# Mutating a minibinder against FlgN

The target was the flagellar biosynthesis protein FlgN from Hydrogenovibrio.

Target sequence: MMLKAVDLDKLSLQLSQLLDSLNAFETILDKEAETLKSSDITPLTDIVDQKRTASESIAVQYDSLIESLSDTPISLKEFMLLDDFANLPKSAQKQFEELTQQIINCNEKNTANGLSVQALNTLNETLIQIFKGQDLQNKTYTASGSASTPPTPTNPLGKA

Starting binder: MSELTEEELEELRRKLIKAYAESRFISAFFQFMLDNPGGNPGISLNEFYRIVDAEVERFYEEA

This is the structural model for those sequences.
């Protein structure tokens, strides 16, 4: 095997730090999910910025971990199938297993949040068309994109 | 049923497009960590960000 000699204290620290970063990322994902279910998505911009920053930090930590294990690129899953992994202390094996499970958990939560955002975007586009309902049938928008004043305050068609 | 201005609707659209693009970026990132058996598939982190930014621009253009 073309694996590097492993410094167990450094490895344990790297694994602990990466797992802590993923746990913090999960907290951000939970806040995002709560925001997406609320009537006020004002916090969403800050949450999205936090997600980008946290994911960049996780990526750097992940790359550093993989580089510590091998001179050549190797995936986390590939490493965990090797005899060298099986020869690690059981505590280190458990750290890798916890890391893998937390990556899966974050991925599942992020995917669910993305579907929620997509649903809200679809609804928002529909609401735009409904609120501009007086223009849906006759296409009264100009090339300049100027807004049109509604024809009447009690427009029955606006409730269709 | 609320009185939303065109500006409020556009601001909401922009927030949602950004959130969607970031979600797709992060999903691809986590799937790379989970499913890439041979390491990096040849896309640098900078190239990945450029792909995401281009998709956000295209999505915004279509909106």
């Amino acid at each position: 095997m073309m694996l590097k000699a492993v410094d167990l204290d450094k490895l344990s620290l790297q694994l602990s730090q990466l797992l802590d970063s993923l746990n913090a990322f999960e907290t951000i994902l939970d806040k995002e999910a709560e925001t997406l279910k609320s009537s006020d998505i004002t916090p969403l911009t800050d949450i999205v910025d936090q997600k980008r920053t946290a994911s960049e930090s996780i990526a750097v930590q992940y790359d550093s971990l993989i580089e510590s294990l091998s001179d050549t690129p190797i995936s986390l899953k590939e490493f965990m199938l090797l005899d060298d992994f099986a020869n690690l202390p059981k505590s280190a094996q458990k750290q890798f297993e916890e890391l893998t499970q937390q990556i899966i958990n974050c991925n599942e939560k992020n995917t669910a949040n993305g579907l929620s955002v997509q649903a809200l975007n679809t609804l928002n586009e529909t609401l735009i068309q409904i609120f501009k309902g007086q223009d849906l049938q006759n296409k009264t928008y100009t090339a300049s994109g100027s807004a049109s004043t509604p024809p009447t305050p009690t427009n029955p068609l606006g409730k269709a | 049923m609320s009185e939303l201005t065109e500006e409020e609707l556009e601001e909401l659209r922009r927030k949602l497009i950004k959130a969607y693009a970031e979600s797709r970026f992060i999903s691809a990132f986590f799937q790379f960590m989970l499913d890439n058996p041979g390491g990096n598939p040849g896309i640098s982190l900078n190239e990945f960000y450029r792909i995401v930014d281009a998709e956000v621009e295209r999505f915004y253009e279509e909106a």

All structures were computed, not measured, as was every verdict on whether a mutation strengthened, weakened or maintained binding.

## Met33 to Leu, Tyr49 to Phe

Leucine in place of the binder's Met33, with phenylalanine in place of Tyr49, was predicted to stabilize the complex. Leu33, in the first helix, kept methionine's contacts with the target's Tyr62 and Ile103 but gave up Ile58. Phe49, in the second, shifted from the target's Arg52 and Glu56 to Ala59, a plausible partner for a nonpolar ring. This design became the incumbent.

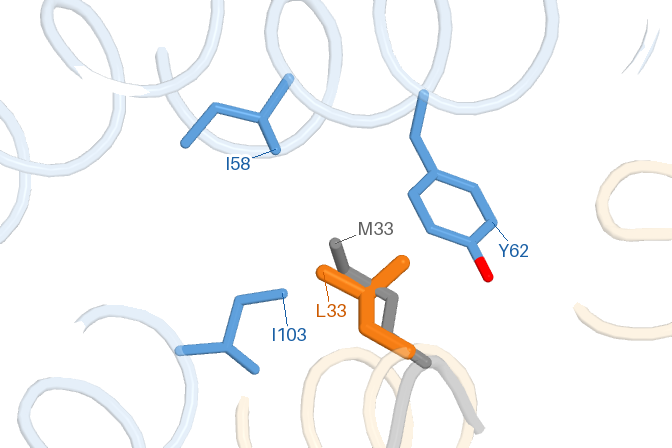
Leucine in place of Met33 near Ile58, Tyr62 and Ile103, with old side chains gray, new ones orange and target residues blue. These views use one predicted model apiece and draw its polar contacts as dashes; the text goes by what most predictions agree on, which may be fewer bonds.

## Glu6 to Asp, Glu10 to Arg

With aspartate in place of Glu6 and arginine in place of Glu10, predicted affinity fell sharply. Early in the first helix, Glu6 had rested against the target's Phe131, while Glu10 grazed Ile128. The mutant could not be placed reliably on the target, so there were no new contacts to interpret.

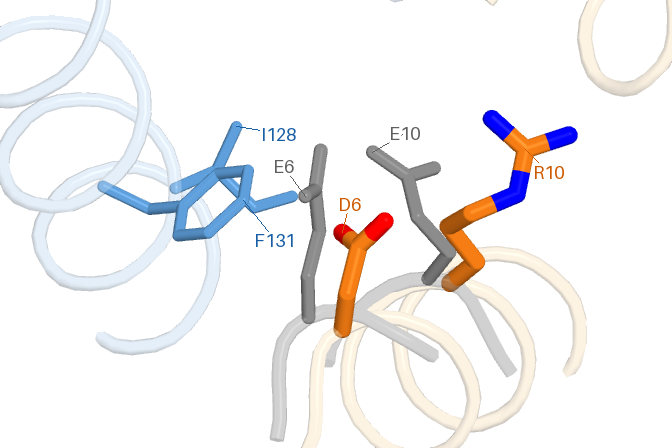
Aspartate and arginine in place of Glu6 and Glu10, with the target's Ile128 and Phe131.

## Asn40 to Ser, Pro41 to Ala, Gly42 to Lys

Serine in place of Asn40, alanine in place of Pro41 and lysine in place of Gly42 were together computed to be favorable. This turn into the second helix had made no stable contact. Now the target's Asp63 formed hydrogen bonds with Ser40 and the backbone of Ala41 and Lys42. Ala41 also met the target's Ala59 and Tyr62, and Lys42 its Ala59 and Val60. Removing proline frees a backbone NH, probably helping the carboxylate cap the helix. All three were carried forward.

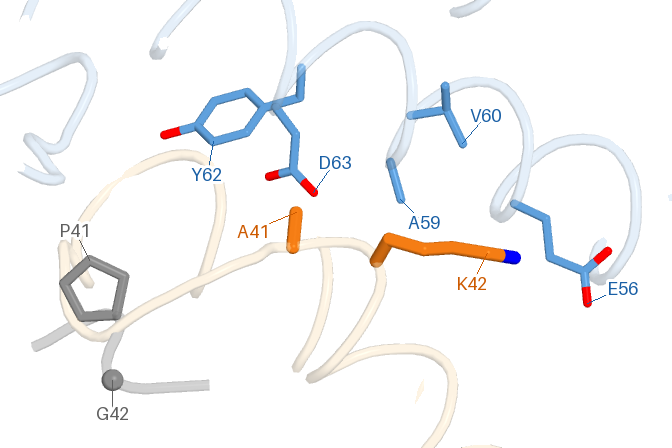
Alanine and lysine in place of Pro41 and Gly42 near the target's Ala59 and Asp63, with the old binder laid onto the new pose.

## Ala41 to Lys, Lys42 to Tyr

Lysine in place of Ala41 and tyrosine in place of Lys42 were predicted to destabilize the complex severely. Both positions lost their backbone bonds to the target's Asp63 and their nonpolar contacts. Lys41 only brushed Asp63, and Tyr42 the target's Pro73, suggesting that the bulkier pair could not sit close enough.

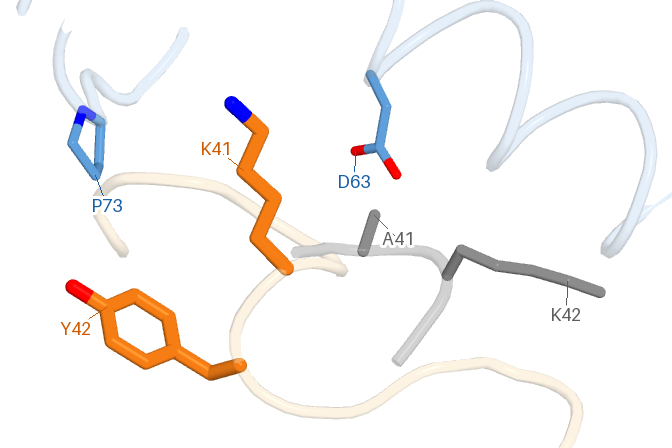
Lysine and tyrosine in place of Ala41 and Lys42 near the target's Asp63 and Pro73, with the old binder laid onto the new pose.

## Glu22 to Gln, Ser40 to Lys, Asp53 to Gln

Predicted affinity dropped steeply with glutamine in place of Glu22, lysine in place of Ser40 and glutamine in place of Asp53. Both acids had formed salt bridges with the target's Arg52, and both bridges disappeared, although Gln22 bonded to the backbone of its Val48. Lys40 also lost serine's bond to the target's Asp63. Any of these losses could have contributed.

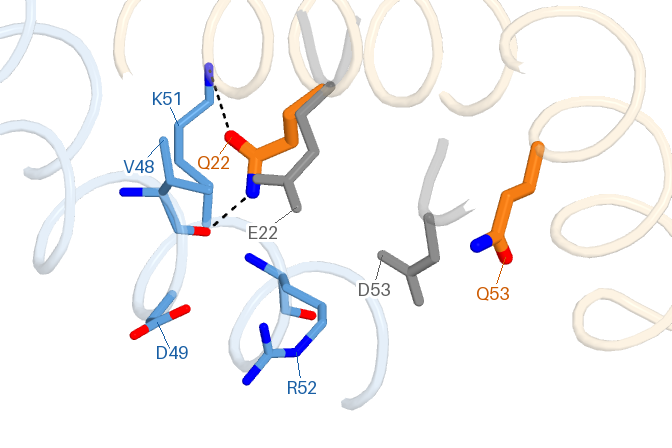
Glutamines in place of Glu22 and Asp53, around the target's Val48, Lys51 and Arg52.

## Leu4 to Tyr, Glu10 to Ser, Leu16 to Arg

Tyrosine in place of Leu4, serine in place of Glu10 and arginine in place of Leu16 were computed to be highly unfavorable. Leu16 had nestled among the target's Ile41, Val117, Leu120, Asn121 and Asn124; arginine retained only Ile41 and Asn121, probably because its charge suited this largely nonpolar pocket poorly. Ser10 lost a salt bridge to the target's Lys132, and Tyr4 a marginal contact with its Phe131.

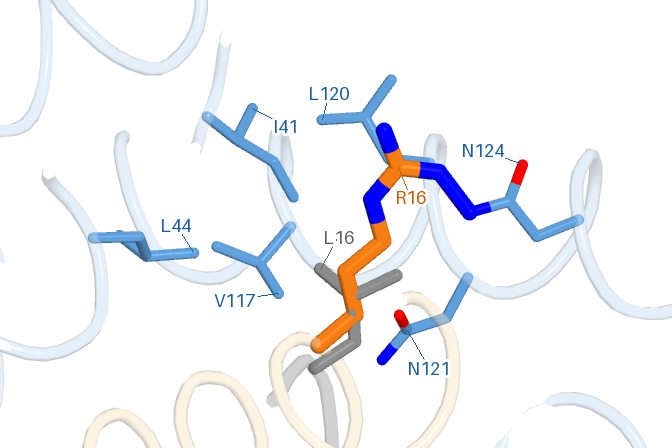
Arginine in place of Leu16, among the target's Ile41, Val117, Leu120 and Asn121.

## Glu6 to Leu, Leu9 to Gln

Leucine in place of Glu6, with glutamine in place of Leu9, caused a large fall in predicted affinity. Leu6 added the target's Ile128 to its Phe131 contact. Gln9 kept the backbone bond to the target's Asn124 but lost Leu127, and its amide may have been a poor match for that hydrophobic patch.

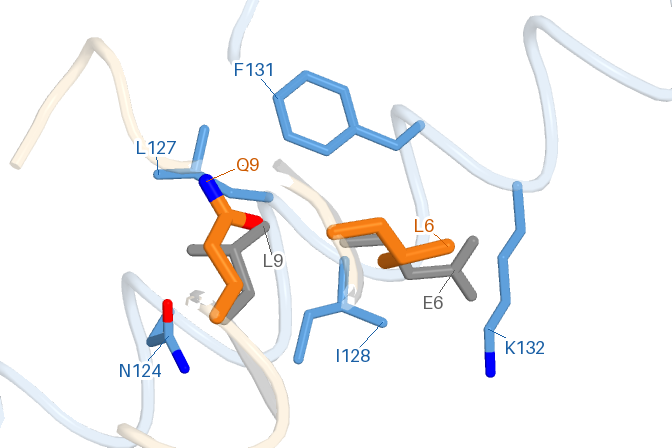
Leucine and glutamine in place of Glu6 and Leu9, near the target's Leu127, Ile128 and Phe131.

## Thr5 to Asp, Lys42 to Arg

Aspartate in place of Thr5 and arginine in place of Lys42 left predicted affinity about level, and the incumbent stood. Asp5 gave up only a glancing contact with the target's Phe131. Arg42 lost the target's Ala59 but preserved the Val60 contact and backbone bond to Asp63, as might be expected of another long, basic residue.

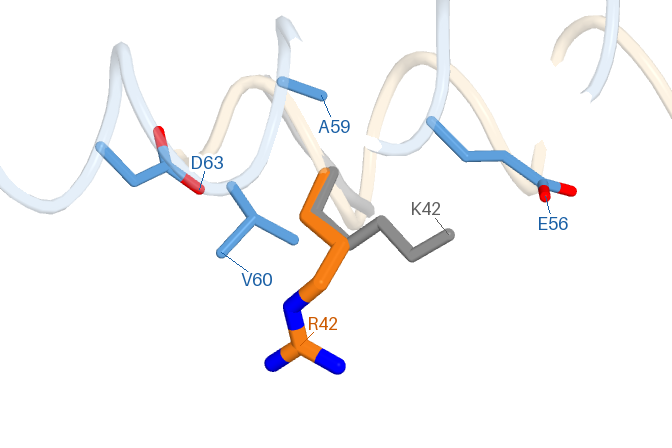
Arginine in place of Lys42, beside the target's Ala59, Val60 and Asp63.

## Arg13 to Lys, Leu33 to Ile

Lysine in place of Arg13 and isoleucine in place of Leu33 were predicted to destabilize the complex greatly. Lys13 still touched the target's Ile128 but lost arginine's salt bridge to Glu125, perhaps for lack of reach. Ile33 kept leucine's partners, the target's Tyr62 and Ile103, so any cost of its branching was not evident from its contacts.

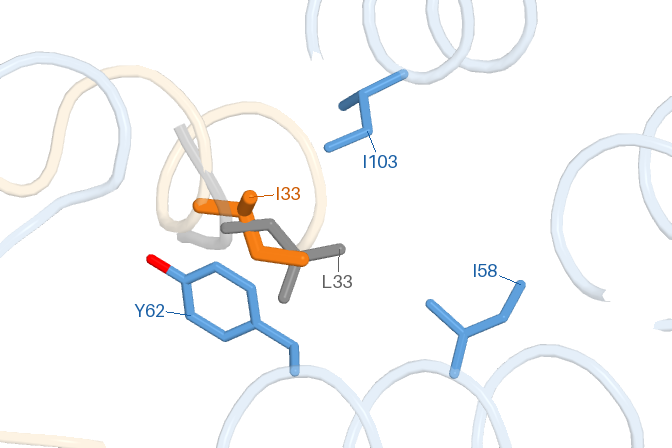
Isoleucine in place of Leu33, with the target's Ile58, Tyr62 and Ile103.

## Ser27 to Asp, Leu34 to Ile, Ala41 to Glu

Predicted affinity fell with aspartate in place of Ser27, isoleucine in place of Leu34 and glutamate in place of Ala41. Asp27 maintained hydrogen bonds to the target's Asn110 and Thr111, and Ile34 stayed against its Ile103 and Ile104. Glu41, however, lost alanine's contacts, and the neighboring Ser40 and Lys42 loosened. Repulsion from the target's Asp63 was a likely cause.

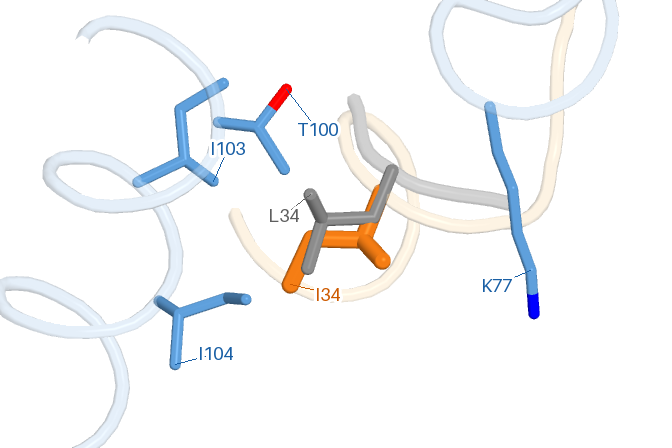
Isoleucine in place of Leu34, near the target's Ile103 and Ile104.

## Glu22 to Gln, Ile51 to Gln

Glutamine in place of both Glu22 and Ile51 raised predicted affinity, making this the incumbent. Gln22 traded the salt bridge with the target's Arg52 for a hydrogen bond to the backbone of its Val48. Position 51 made no lasting target contact in either form, so its share was unclear. Evidently Gln22 could be accommodated, which pointed to Lys40 or Gln53 in the earlier setback.

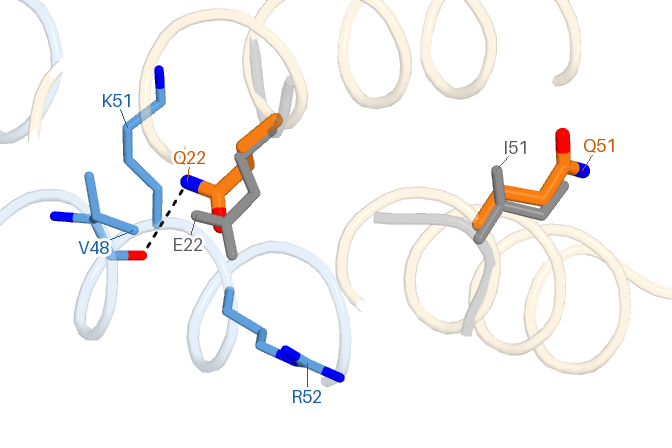
Glutamines in place of Glu22 and Ile51, with the target's Val48, Lys51 and Arg52.

## Arg24 to Ile, Asn36 to Ser

Isoleucine in place of Arg24 and serine in place of Asn36 were computed to be unfavorable. Neither residue at position 24 engaged the target. In the loop, Asn36 had skimmed the target's Ser75, and serine also skimmed Tyr62 and Ile74. Ser40 lost its bond to the target's Asp63, but otherwise the contacts explained little.

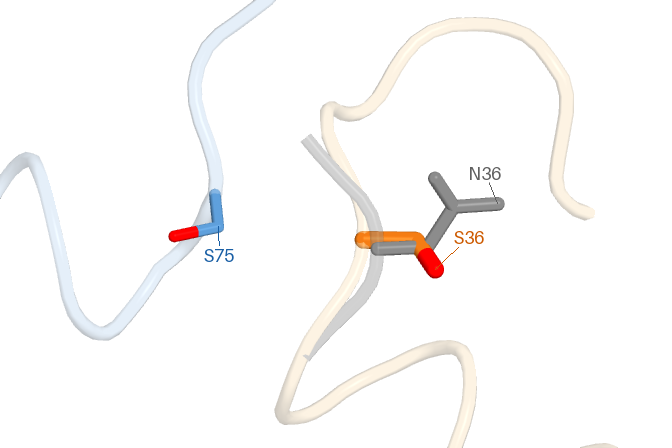
Serine in place of Asn36, near the target's Ser75.

## Thr5 to Glu, Leu9 to Ile, Pro37 to Ile

With glutamate in place of Thr5 and isoleucine in place of both Leu9 and Pro37, the complex was predicted to be far less stable. The loop's Ile37 gained contacts with the target's Leu69, Ile74, Leu76 and Phe79. But Ile9 lost the target's Asn124 and Leu127, Glu5 lost its light touch on Phe131, and Arg13 left Ile128. Gains at the loop may have unseated the first helix's opposite end.

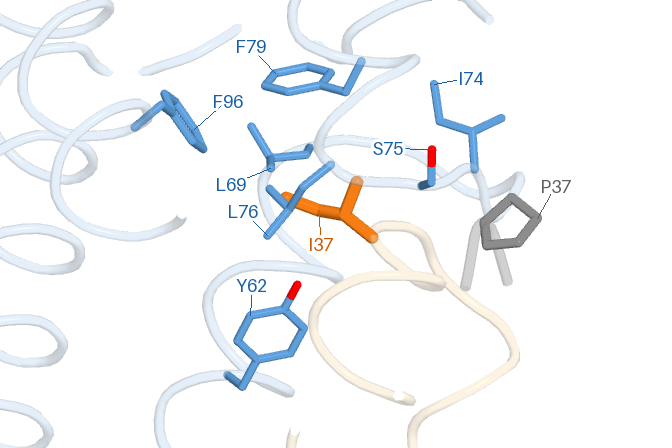
Isoleucine in place of Pro37 near the target's Leu69, Ile74, Leu76 and Phe79, with the old binder laid onto the new pose.

## Phe32 to Met, Asn36 to Ser

Methionine in place of Phe32 and serine in place of Asn36 made no appreciable difference to predicted affinity and were not kept. Position 32 stayed clear of the target, and Ser36 made the same faint contacts as before. Ser40 again lost its bond to the target's Asp63, so the earlier decline more plausibly came from Ile24, perhaps through the binder's own fold.

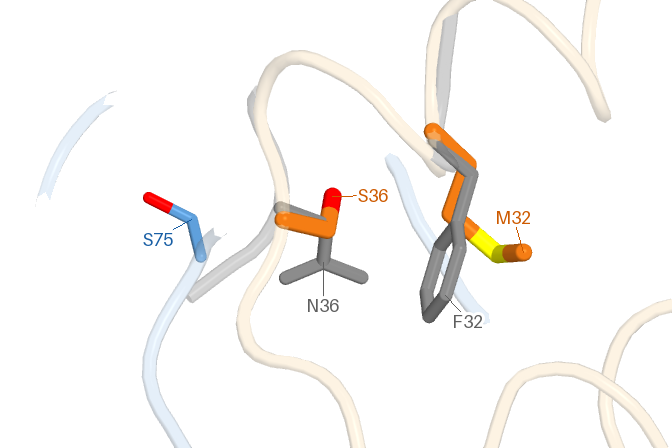
Methionine and serine in place of Phe32 and Asn36, with the target's Ser75.

## Glu6 to Leu, Leu9 to Lys, Tyr20 to Ala

Leucine in place of Glu6, lysine in place of Leu9 and alanine in place of Tyr20 were computed to be roughly neutral, leaving the incumbent in place. Leu6 spread across the target's Ile128, Phe131 and Lys132. Lys9, unlike glutamine or isoleucine, kept both the Asn124 bond and the Leu127 contact, presumably helped by its long aliphatic stem. Ala20 largely surrendered tyrosine's hold on the target's Gly114 and Gln118, so gains and losses may have canceled.

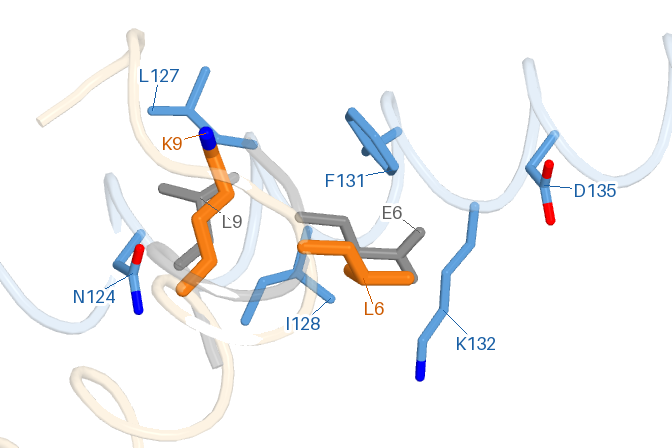
Leucine and lysine in place of Glu6 and Leu9, near the target's Leu127, Ile128 and Phe131.

## Glu6 to Tyr, Lys42 to Arg

Predicted affinity held steady with tyrosine in place of Glu6 and arginine in place of Lys42, and neither was adopted. Tyr6 kept the target's Phe131, added Lys132 and removed a like-charge approach to Asp135, without evident benefit. Arg42 reproduced lysine's contacts with the target's Val60 and Asp63.

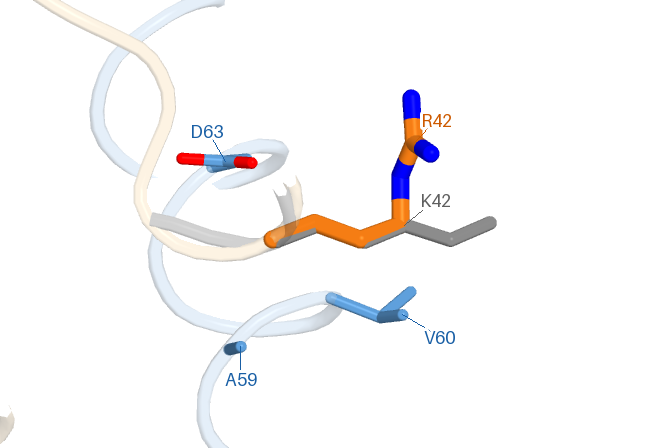
Arginine in place of Lys42, alongside the target's Val60 and Asp63.

## Leu33 to Met, Phe49 to Tyr

Methionine in place of Leu33 and tyrosine in place of Phe49 restored the starting residues and were predicted to destabilize the complex. Met33 regained the target's Ile58, while Tyr49 kept phenylalanine's contact with its Arg52 and added a hydrogen bond to Ser55. These gains did not explain the decline, but the outcome agreed with the first design.

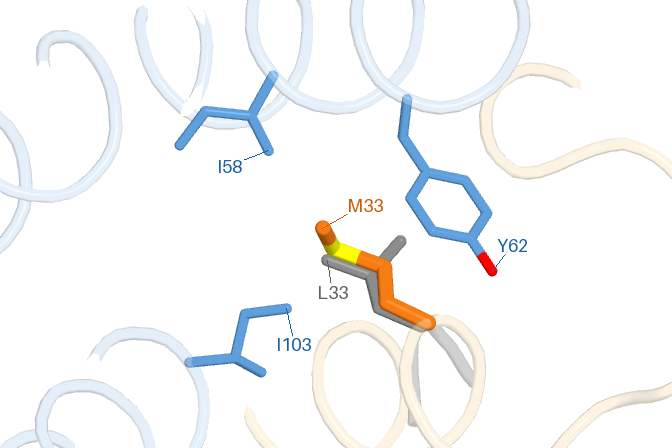
Methionine in place of Leu33, among the target's Ile58, Tyr62 and Ile103.

## Glu6 to Phe, Phe29 to Leu, Phe49 to Val

Phenylalanine in place of Glu6, leucine in place of Phe29 and valine in place of Phe49 lowered predicted affinity. Phe6 lay against the target's Phe131 and Lys132, as tyrosine had harmlessly done. The smaller side chains were likelier culprits: Leu29 kept the target's Ser55 but lost Ile58 and Ala59, and Val49 no longer reached its Arg52.

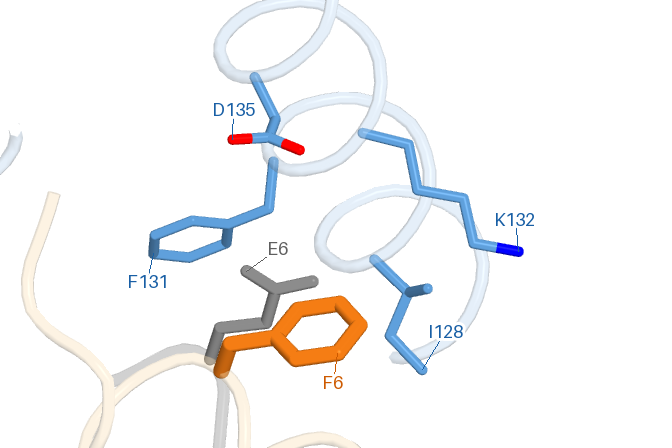
Phenylalanine in place of Glu6, near the target's Phe131, Lys132 and Asp135.

## What FlgN wants from a binder

The best design carried Gln22, Leu33, Ser40, Ala41, Lys42, Phe49 and Gln51. It was predicted to bind far better than the start, through a confidently modelled interface.

Final binder: MSELTEEELEELRRKLIKAYAQSRFISAFFQFLLDNPGGSAKISLNEFFRQVDAEVERFYEEA

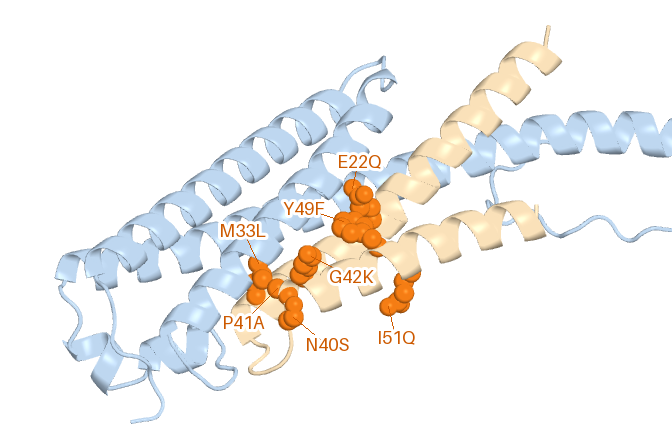
The whole complex, with the target pale blue, the binder pale orange and side chains differing from the start as orange spheres.

Mutations always came in groups, so individual preferences remain inferences. The predictions favor a largely nonpolar face along the binder's first helix: an aliphatic stem at 9 reaching the target's Leu127, leucine at 16 near its Val117 and Leu120, phenylalanine at 29 over Ile58 and Ala59, and leucine at 33 against Tyr62 and Ile103. The binder's Ile26, Phe30 and Leu34 complete this face, and Phe49 supports it from the second helix.

Among polar contacts, they favor the binder's Arg13 opposite Glu125, its Gln22 by Val48 and its Asp53 opposite Arg52. The second helix should present its first backbone NH groups to the target's Asp63, with serine at 40, alanine at 41 and lysine or arginine at 42. Position 6 tolerates leucine or tyrosine. The predictions argue against large charged residues at 41, arginine at 16, smaller side chains at 29 and 49, and extra loop contacts made at the expense of the first helix.